A binder at this site had to cover a largely helical surface where nonpolar side chains lay among acidic and basic ones, and to do so without burying a charge that had no partner. The target was a SAV0927 family protein from Gracilibacillus, and the binder was a nanobody.

Target sequence: MKKLTLSYIKDEKQNSETRLISFIGNTIRFDLAIIQSPLFHPDLLVIDLNTNKYSKIQLDTLLEPNYVEHTFQYNEMEADDIKKYLSPIIAAYK

Starting nanobody: EVQLVESGGGLVQPGGSLRLSCAASDYTVTIYLMGWYRQAPGKGREFVAAISLDGNTAYADSVKGRFTISRDNSKNTVYLQMNSLRAEDTAVYYCAAWTLDGGPSRYWGQGTQVTVSS

Modelled complex:
């Protein structure tokens, strides 16, 4: 008789840096968490704290047509806001 | 295709000021983000400052309060006002621009030398 044994394929603990930013866009307020960790490198994990949607972001994917619209469920105006406010911040990360 | 031309570099004493300019050649392309990076001899290229189309900015911690980035969208030109310069600011400064012309594209200038020396 086989025993069912659960084991982790990966179980790692990593320190991360979390940056919290808030800004007023054209139609809504944005409250975002930006998480930098070796686990996501070269991406940053960006979380919309109002909707709990998230996305892995590099500057290229932030600016890619339809990417943040799909991952955050943003309309075109909200996507434009996040590109303009977040792009200088994302450019600062390595 | 966008071409970036930097100007304003030079030799300056510690505590002095310089103003860098970078003009983009193509006025038909929307440039969402412009910025400055620098590279000192034997080191990697590091972020200095960036400014978005709407004027939102970010700065490296090492330059906050000393450097100010600004932008003239009608000229597709970005400026870097560098005050209270230090020897560690010595580097080649590169202008960068990000566009959405058929997809995300990043462009670099040729660089301008800034030397801070007593």
């Amino acid at each position: 008789m086989k025993k069912l044994t659960l084991s982790y394929i990966k179980d790692e603990k990593q320190n991360s840096e979390t940056r919290l930013i808030s800004f007023i866009g054209n139609t809504i307020r944005f409250d975002l968490a930006i998480i930098q960790s070796p686990l996501f490198h070269p991406d940053l994990l960006v979380i919309d704290l109002n909707t709990n949607k998230y996305s892995k972001i590099q500057l290229d994917t932030l600016l890619e047509p339809n990417y943040v619209e799909h991952t955050f469920q943003y309309n075109e105006m909200e996507a434009d806001d996040i590109k303009k406010y977040l792009s200088p911040i994302i450019a600062a990360y390595k | 295709e966008v071409q970036l031309v930097e100007s304003g570099g030079g030799l300056v004493q510690p505590g002095g000021s310089l103003r860098l300019s970078c003009a983009a050649s193509d006025y038909t392309v929307t440039i969402y983000l412009m910025g400055w990076y620098r590279q000192a001899p034997g080191k990697g290229r590091e972020f200095v400052a960036a400014i978005s189309l709407d004027g939102n900015t970010a700065y490296a911690d090492s330059v906050k309060g000393r450097f100010t980035i600004s932008r003239d969208n009608s000229k597709n030109t970005v400026y870097l006002q560098m005050n209270s310069l230090r020897a560690e600011d010595t580097a080649v400064y590169y202008c960068a621009a990000w566009t959405l012309d058929g997809g995300p594209s990043r462009y670099w200038g040729q660089g301008t030398q800034v030397t801070v020396s007593s």

All structures, and all verdicts on whether binding rose, fell or held, came from computation, not measurement. Numbering is sequential along each chain, not an antibody scheme. Residues belong to the nanobody unless marked as the target's, and each variant was compared with the best design so far, the parent sequence.

The first variant, Val29→Ile/Pro104→Tyr, had a positive predicted effect. Position 29 in CDR1 made no lasting contact before or after. In CDR3, Pro104 had rested on target Asp60 and Glu64; the tyrosine lay against target Asp60 and Leu63 and hydrogen-bonded to the aspartate, which a proline side chain cannot do. Arg106 also gained a salt bridge to target Asp60, while Tyr37 lost a hydrogen bond to the backbone of target Ala91. The tyrosine seemed the likelier contributor, though it was not tested alone. Both substitutions were kept.

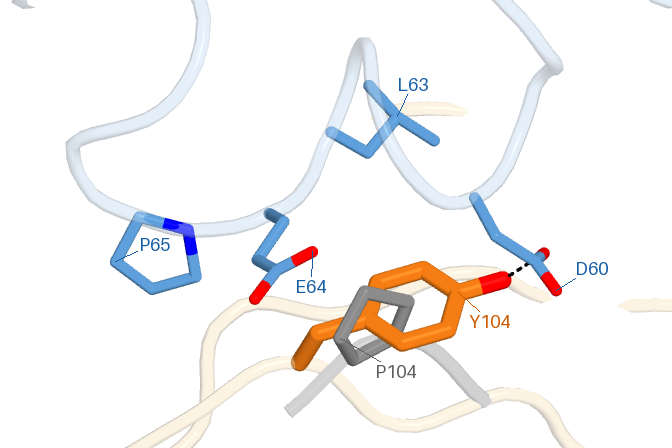
Pro104→Tyr, with the old side chain gray, the new one orange, and target Asp60, Leu63 and Glu64 blue. Dashes in these pictures mark polar contacts in a single prediction; the text counts only contacts that most of the models share.

Leu33→Ser/Ala50→Ile made predicted binding far weaker. Leu33 in CDR1 had covered target Leu59, Ser87 and Pro88, and Ala50 in CDR2 had met the same proline. The variant could not be placed reliably. Serine may have removed nonpolar cover, or isoleucine may have crowded a tight spot.

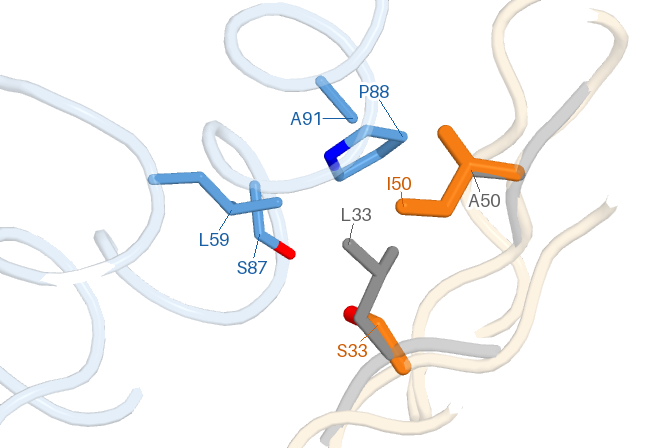
Leu33→Ser/Ala50→Ile overlaid on the parent pose, near target Leu59, Ser87 and Pro88.

For Asp54→Ser/Asn56→Tyr in CDR2, the predicted effect was strongly negative. Asp54 had formed a salt bridge with target Lys84, while Asn56 had hydrogen-bonded to that lysine's backbone and touched target Tyr85. No dependable complex emerged, plausibly because this double hold on the lysine was disrupted.

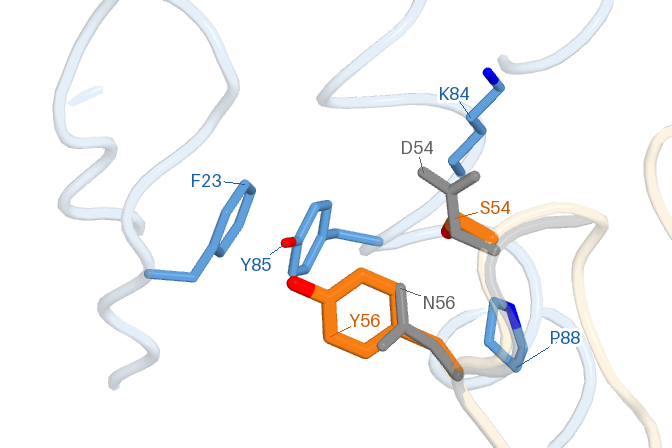
Asp54→Ser/Asn56→Tyr overlaid on the parent pose, beside target Lys84 and Tyr85.

Asp54→Tyr/Asn56→Gln also gave much weaker predicted binding. Tyr54 still contacted target Lys84, but a hydrogen bond replaced the salt bridge. The longer Gln56 stayed against target Tyr85 without the backbone hydrogen bond, and Ser52 stopped packing against target Lys84. Simply touching these residues apparently could not replace matched charge and reach.

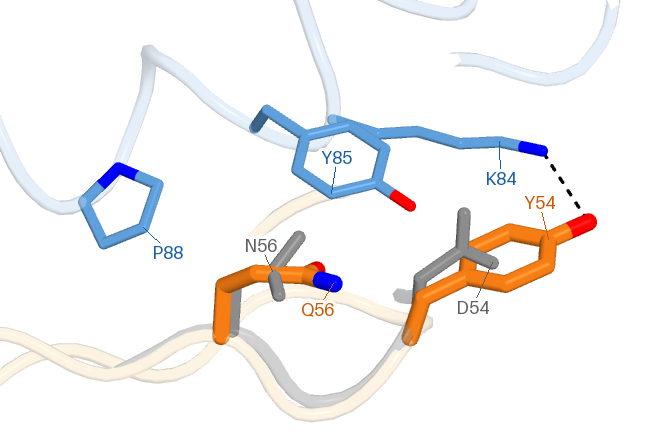
Asp54→Tyr/Asn56→Gln with target Lys84, Tyr85 and Pro88.

With Tyr32→Asp/Tyr104→Pro, predicted binding weakened sharply and the pose became uncertain. In the parent sequence, Tyr32 of CDR1 had lain against target Leu63, Asp80, Lys83 and Lys84, hydrogen-bonding to the aspartate. Asp32 may have been repelled by that acid, while proline gave up the hydroxyl able to bond with target Asp60.

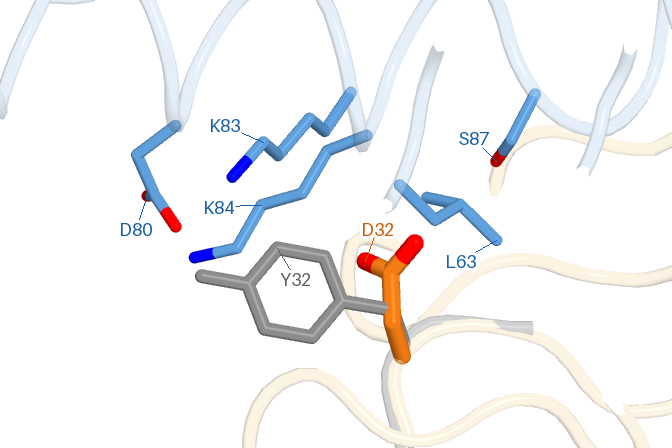
Tyr32→Asp overlaid on the parent pose, among target Leu63, Asp80, Lys83 and Lys84.

Tyr32→Asn/Trp98→His had a large negative predicted effect. Both original rings had touched target Leu63, and Trp98 in CDR3 had also reached target Leu59. Smaller, more polar residues probably covered these leucines poorly, although there was no trustworthy structure to confirm it.

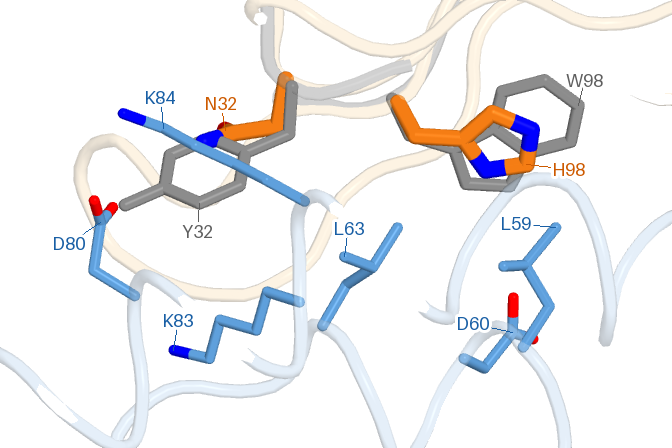
Tyr32→Asn/Trp98→His overlaid on the parent pose, near target Leu59, Leu63 and Lys84.

Leu53→Tyr/Arg106→Glu strengthened predicted binding. The charge reversal in CDR3 exchanged a salt bridge to target Asp60 for one to target Lys94. Framework Tyr37 met that lysine too and recovered its backbone hydrogen bond to target Ala91, while Ala58 reached target Ile89. In CDR2, position 53 lost contact with target Lys84, and Ser52 loosened from target Lys84 and Pro88. The gains near the target's C-terminal end appeared to outweigh those losses, and this variant became the parent sequence.

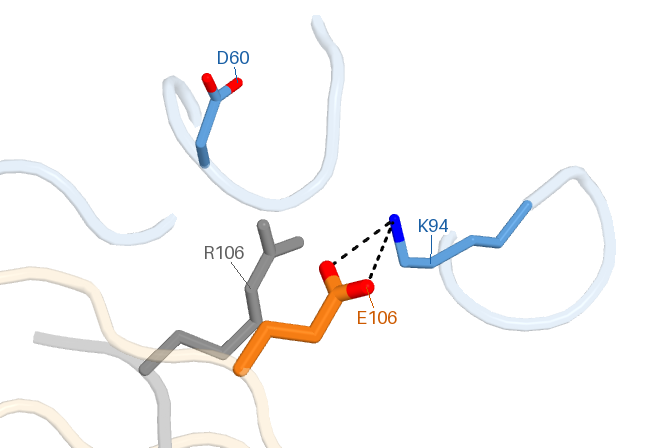
Arg106→Glu with target Asp60 and Lys94.

After Leu33→Glu/Glu106→Lys, predicted binding was far weaker, with no settled pose. The old contacts suggested two liabilities: a carboxylate where leucine had met target Leu59 and Pro88, and a positive charge where glutamate had paired with target Lys94.

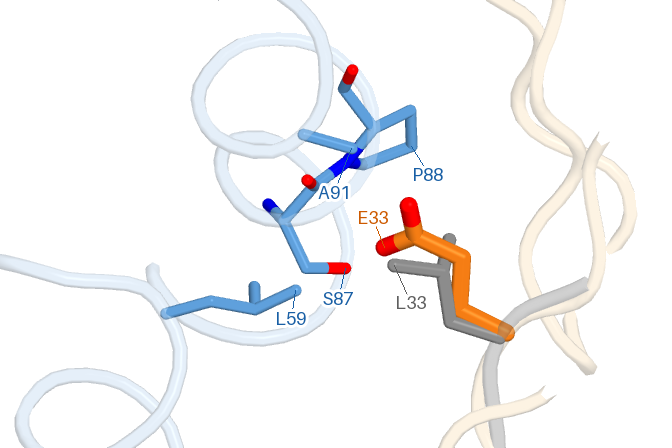
Leu33→Glu overlaid on the parent pose, facing target Leu59, Ser87 and Pro88.

The predicted effect of Ser52→Tyr/Ala58→Leu was strongly negative. These small CDR2 residues had sat by the same helix, Ser52 grazing target Lys84, Ser87 and Pro88, and Ala58 touching target Pro88 and Ile89. Tyrosine may have lacked room, but the modelled complex was too uncertain to tell.

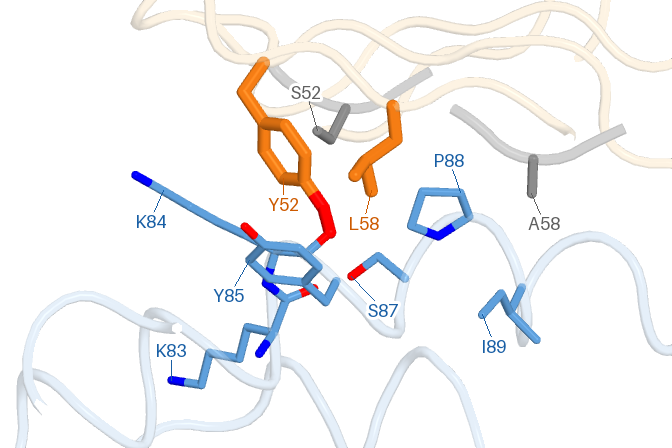
Ser52→Tyr/Ala58→Leu along target Lys84, Ser87, Pro88 and Ile89.

Tyr32→Val/Ala58→Phe gave stronger predicted binding. Valine kept the contact with target Leu63 but gave up those with target Lys83 and Lys84, including a backbone hydrogen bond. Phenylalanine retained target Pro88 and Ile89 and extended to target Arg19 and Ala92. Its broad nonpolar face plausibly made up for the smaller footprint at position 32. The pair was carried forward.

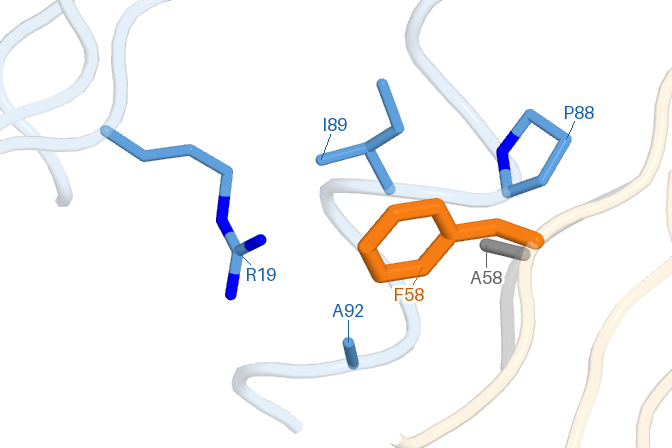
Ala58→Phe with target Arg19, Pro88, Ile89 and Ala92.

Val32→Met/Phe58→Tyr left predicted binding much weaker and the placement unresolved. Methionine lengthened the side chain that had touched target Leu63, and tyrosine added a hydroxyl to a ring lying on target Pro88, Ile89 and Ala92. Crowding or burial of that hydroxyl was possible, but the contacts did not explain so large a loss.

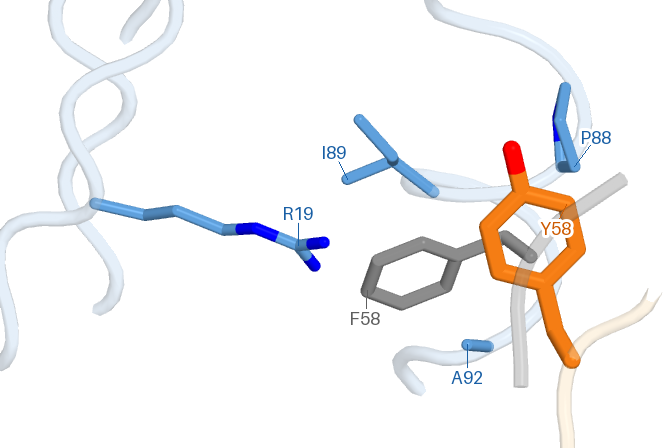
Phe58→Tyr beside target Arg19, Pro88, Ile89 and Ala92.

For Asn56→Gly/Tyr104→Pro, the predicted effect was negative. Glycine lost the backbone hydrogen bond to target Lys84 and the contact with target Tyr85, and the Asp54 salt bridge disappeared too. Proline touched target Asp60 and Glu64, where tyrosine had covered target Leu59 and Asp60. Ser52 regained its hold on the backbone of target Lys84 and on target Pro88, apparently not enough to compensate.

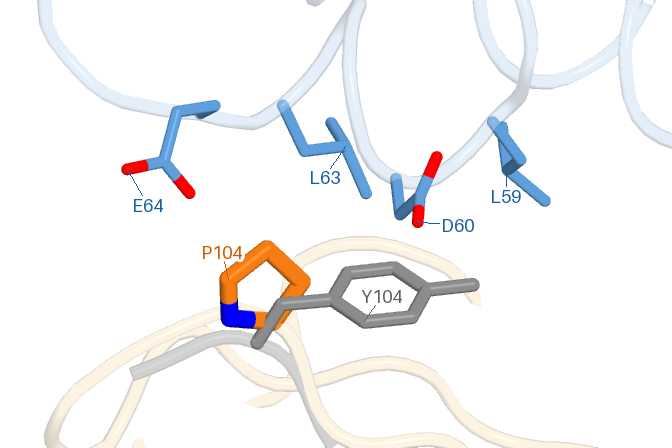
Tyr104→Pro with target Leu59, Asp60 and Glu64.

Leu33→Ser/Leu100→Gly greatly weakened predicted binding and yielded no credible pose. Leu33 had rested on target Leu59, Ser87 and Pro88, and Leu100 in CDR3 on target Leu63. Removing both probably stripped away too much hydrophobic contact.

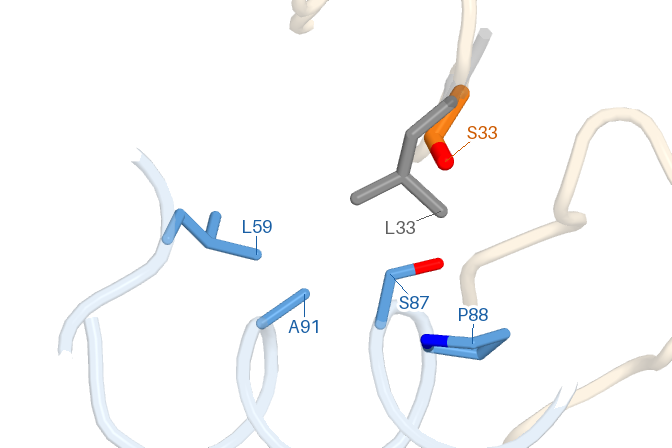
Leu33→Ser overlaid on the parent pose, near target Leu59, Ser87 and Pro88.

With Ala50→Phe/Phe58→Tyr, the predicted effect was large and negative. Both original residues had touched target Pro88, and a ring may not have fitted where a methyl group had sufficed. The geometry was unreliable, however, and Tyr58 had appeared in an earlier loss, so either substitution could have been responsible.

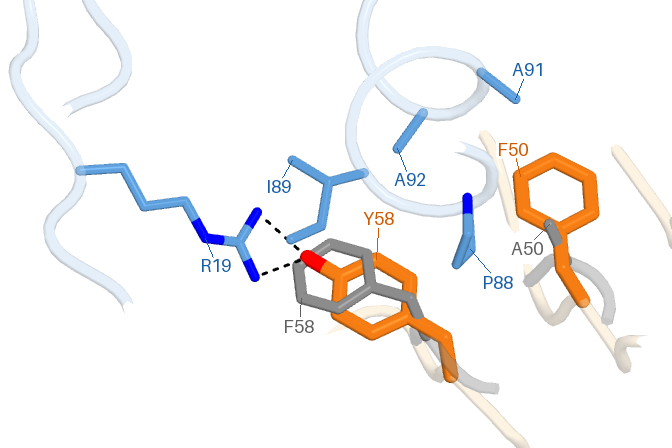
Ala50→Phe/Phe58→Tyr around target Pro88, Ile89, Ala91 and Ala92.

Phe58→Ala/Glu106→Gln produced far weaker predicted binding and no well-defined complex. It removed both the ring that had reached target Arg19 and Ala92 and the charge paired with target Lys94. Earlier parent sequences had tolerated Ala58, so the neutral glutamine or the combination with Val32 may have mattered.

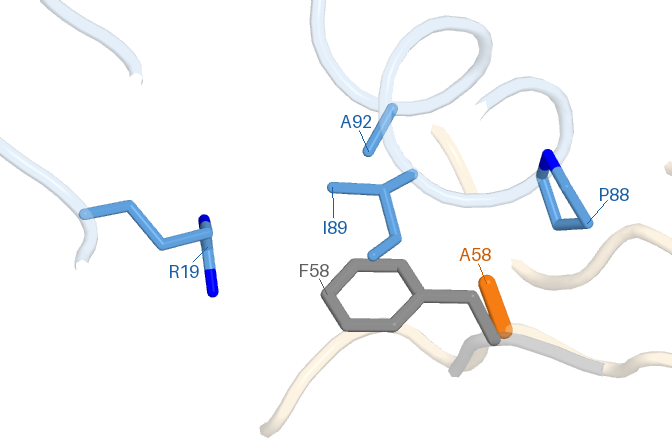
Phe58→Ala overlaid on the parent pose, by target Arg19, Ile89 and Ala92.

Predicted binding for Ser52→Tyr/Tyr104→Arg was much weaker. Arginine might have paired with target Asp60, but no reliable pose supported that. It replaced a ring lying on target Leu59, while Tyr52 again put bulk where serine had only skimmed the helix.

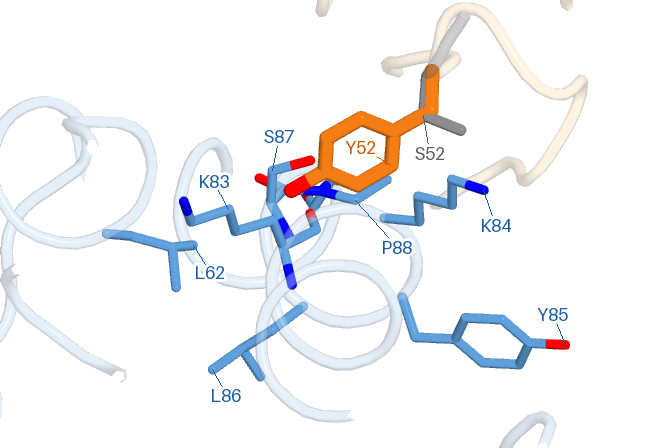
Ser52→Tyr overlaid on the parent pose, beside target Lys84, Ser87 and Pro88.

Leu33→Lys/Thr57→Val had a strongly negative predicted effect, leaving the pose in doubt. Thr57 in CDR2 had only brushed target Pro88. The likelier cause was a charge replacing the leucine against target Leu59 and Pro88, consistent with the serine and glutamate variants there.

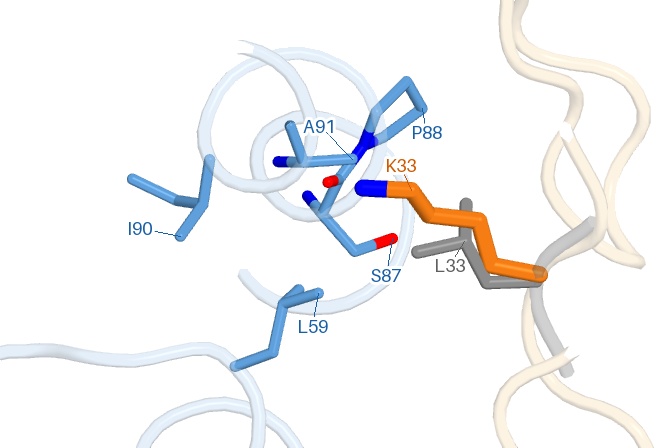
Leu33→Lys overlaid on the parent pose, facing target Leu59, Ser87 and Pro88.

Ser52→Arg/Tyr104→Met sharply weakened predicted binding, and the nanobody could not be positioned with confidence. Arginine, like tyrosine, may have been too large beside target Ser87 and Pro88, and could have been repelled by target Lys84. Methionine lacked the flat ring that had covered target Leu59 and Asp60.

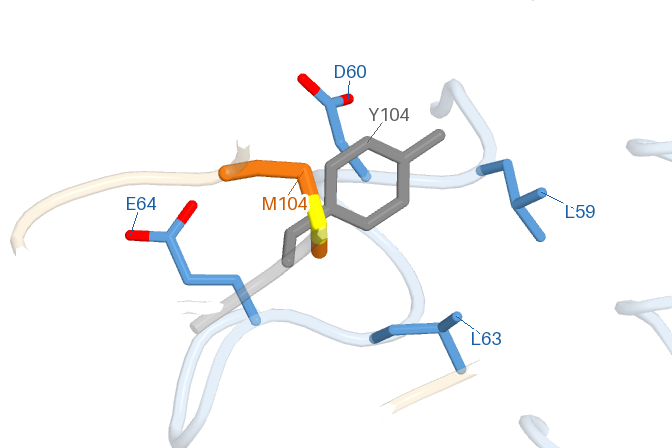
Tyr104→Met with target Leu59, Asp60, Leu63 and Glu64.

With Asp54→Thr/Asn56→Trp, predicted binding was far weaker. The acid and amide that had held target Lys84 were both gone, and no convincing complex formed. A larger ring near target Tyr85 seemed a poor exchange for those polar contacts.

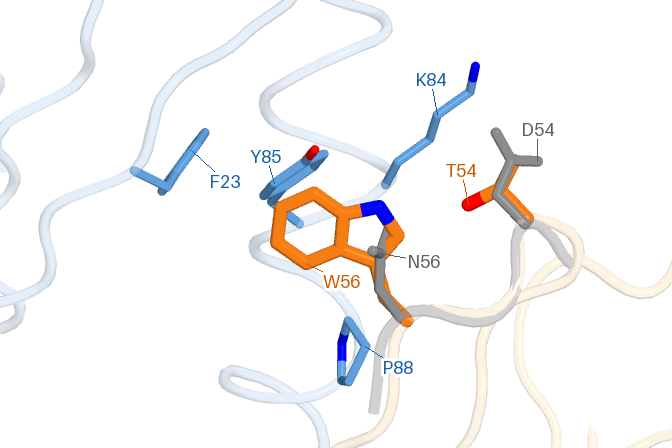
Asp54→Thr/Asn56→Trp overlaid on the parent pose, near target Lys84 and Tyr85.

The best design overall carried Val29→Ile/Tyr32→Val/Leu53→Tyr/Ala58→Phe/Pro104→Tyr/Arg106→Glu. Its interface was confidently modelled, and its predicted binding was far stronger than that of the starting nanobody.

Final nanobody: EVQLVESGGGLVQPGGSLRLSCAASDYTITIVLMGWYRQAPGKGREFVAAISYDGNTFYADSVKGRFTISRDNSKNTVYLQMNSLRAEDTAVYYCAAWTLDGGYSEYWGQGTQVTVSS

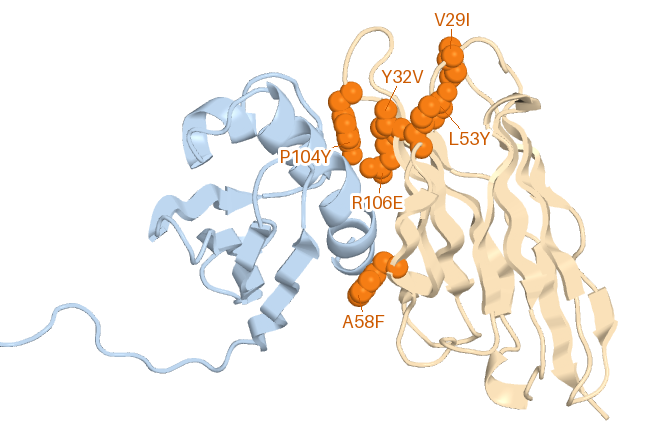
The final complex, with the target pale blue, the nanobody pale orange, and side chains that differ from the start as orange spheres.

Because substitutions came in pairs, preferences at single positions remained inferences. The predictions favored hydrophobic cover over two target patches: Leu33, a small Ala50, Phe58 and framework Phe47 along target Pro88 to Ala92, and Val32, Leu33, Trp98, Leu100 and Tyr104 over target Leu59 and Leu63. Around these they favored an acid for each of two lysines, Asp54 for target Lys84 and Glu106 for target Lys94, with Asn56 and Tyr37 hydrogen-bonding to the target backbone. They disfavored variants with polar or charged residues at 33, bulk at 50 or 52, tyrosine at 58, smaller residues at 98 or 100, or replacements for Asp54, Asn56, Tyr104 or Glu106.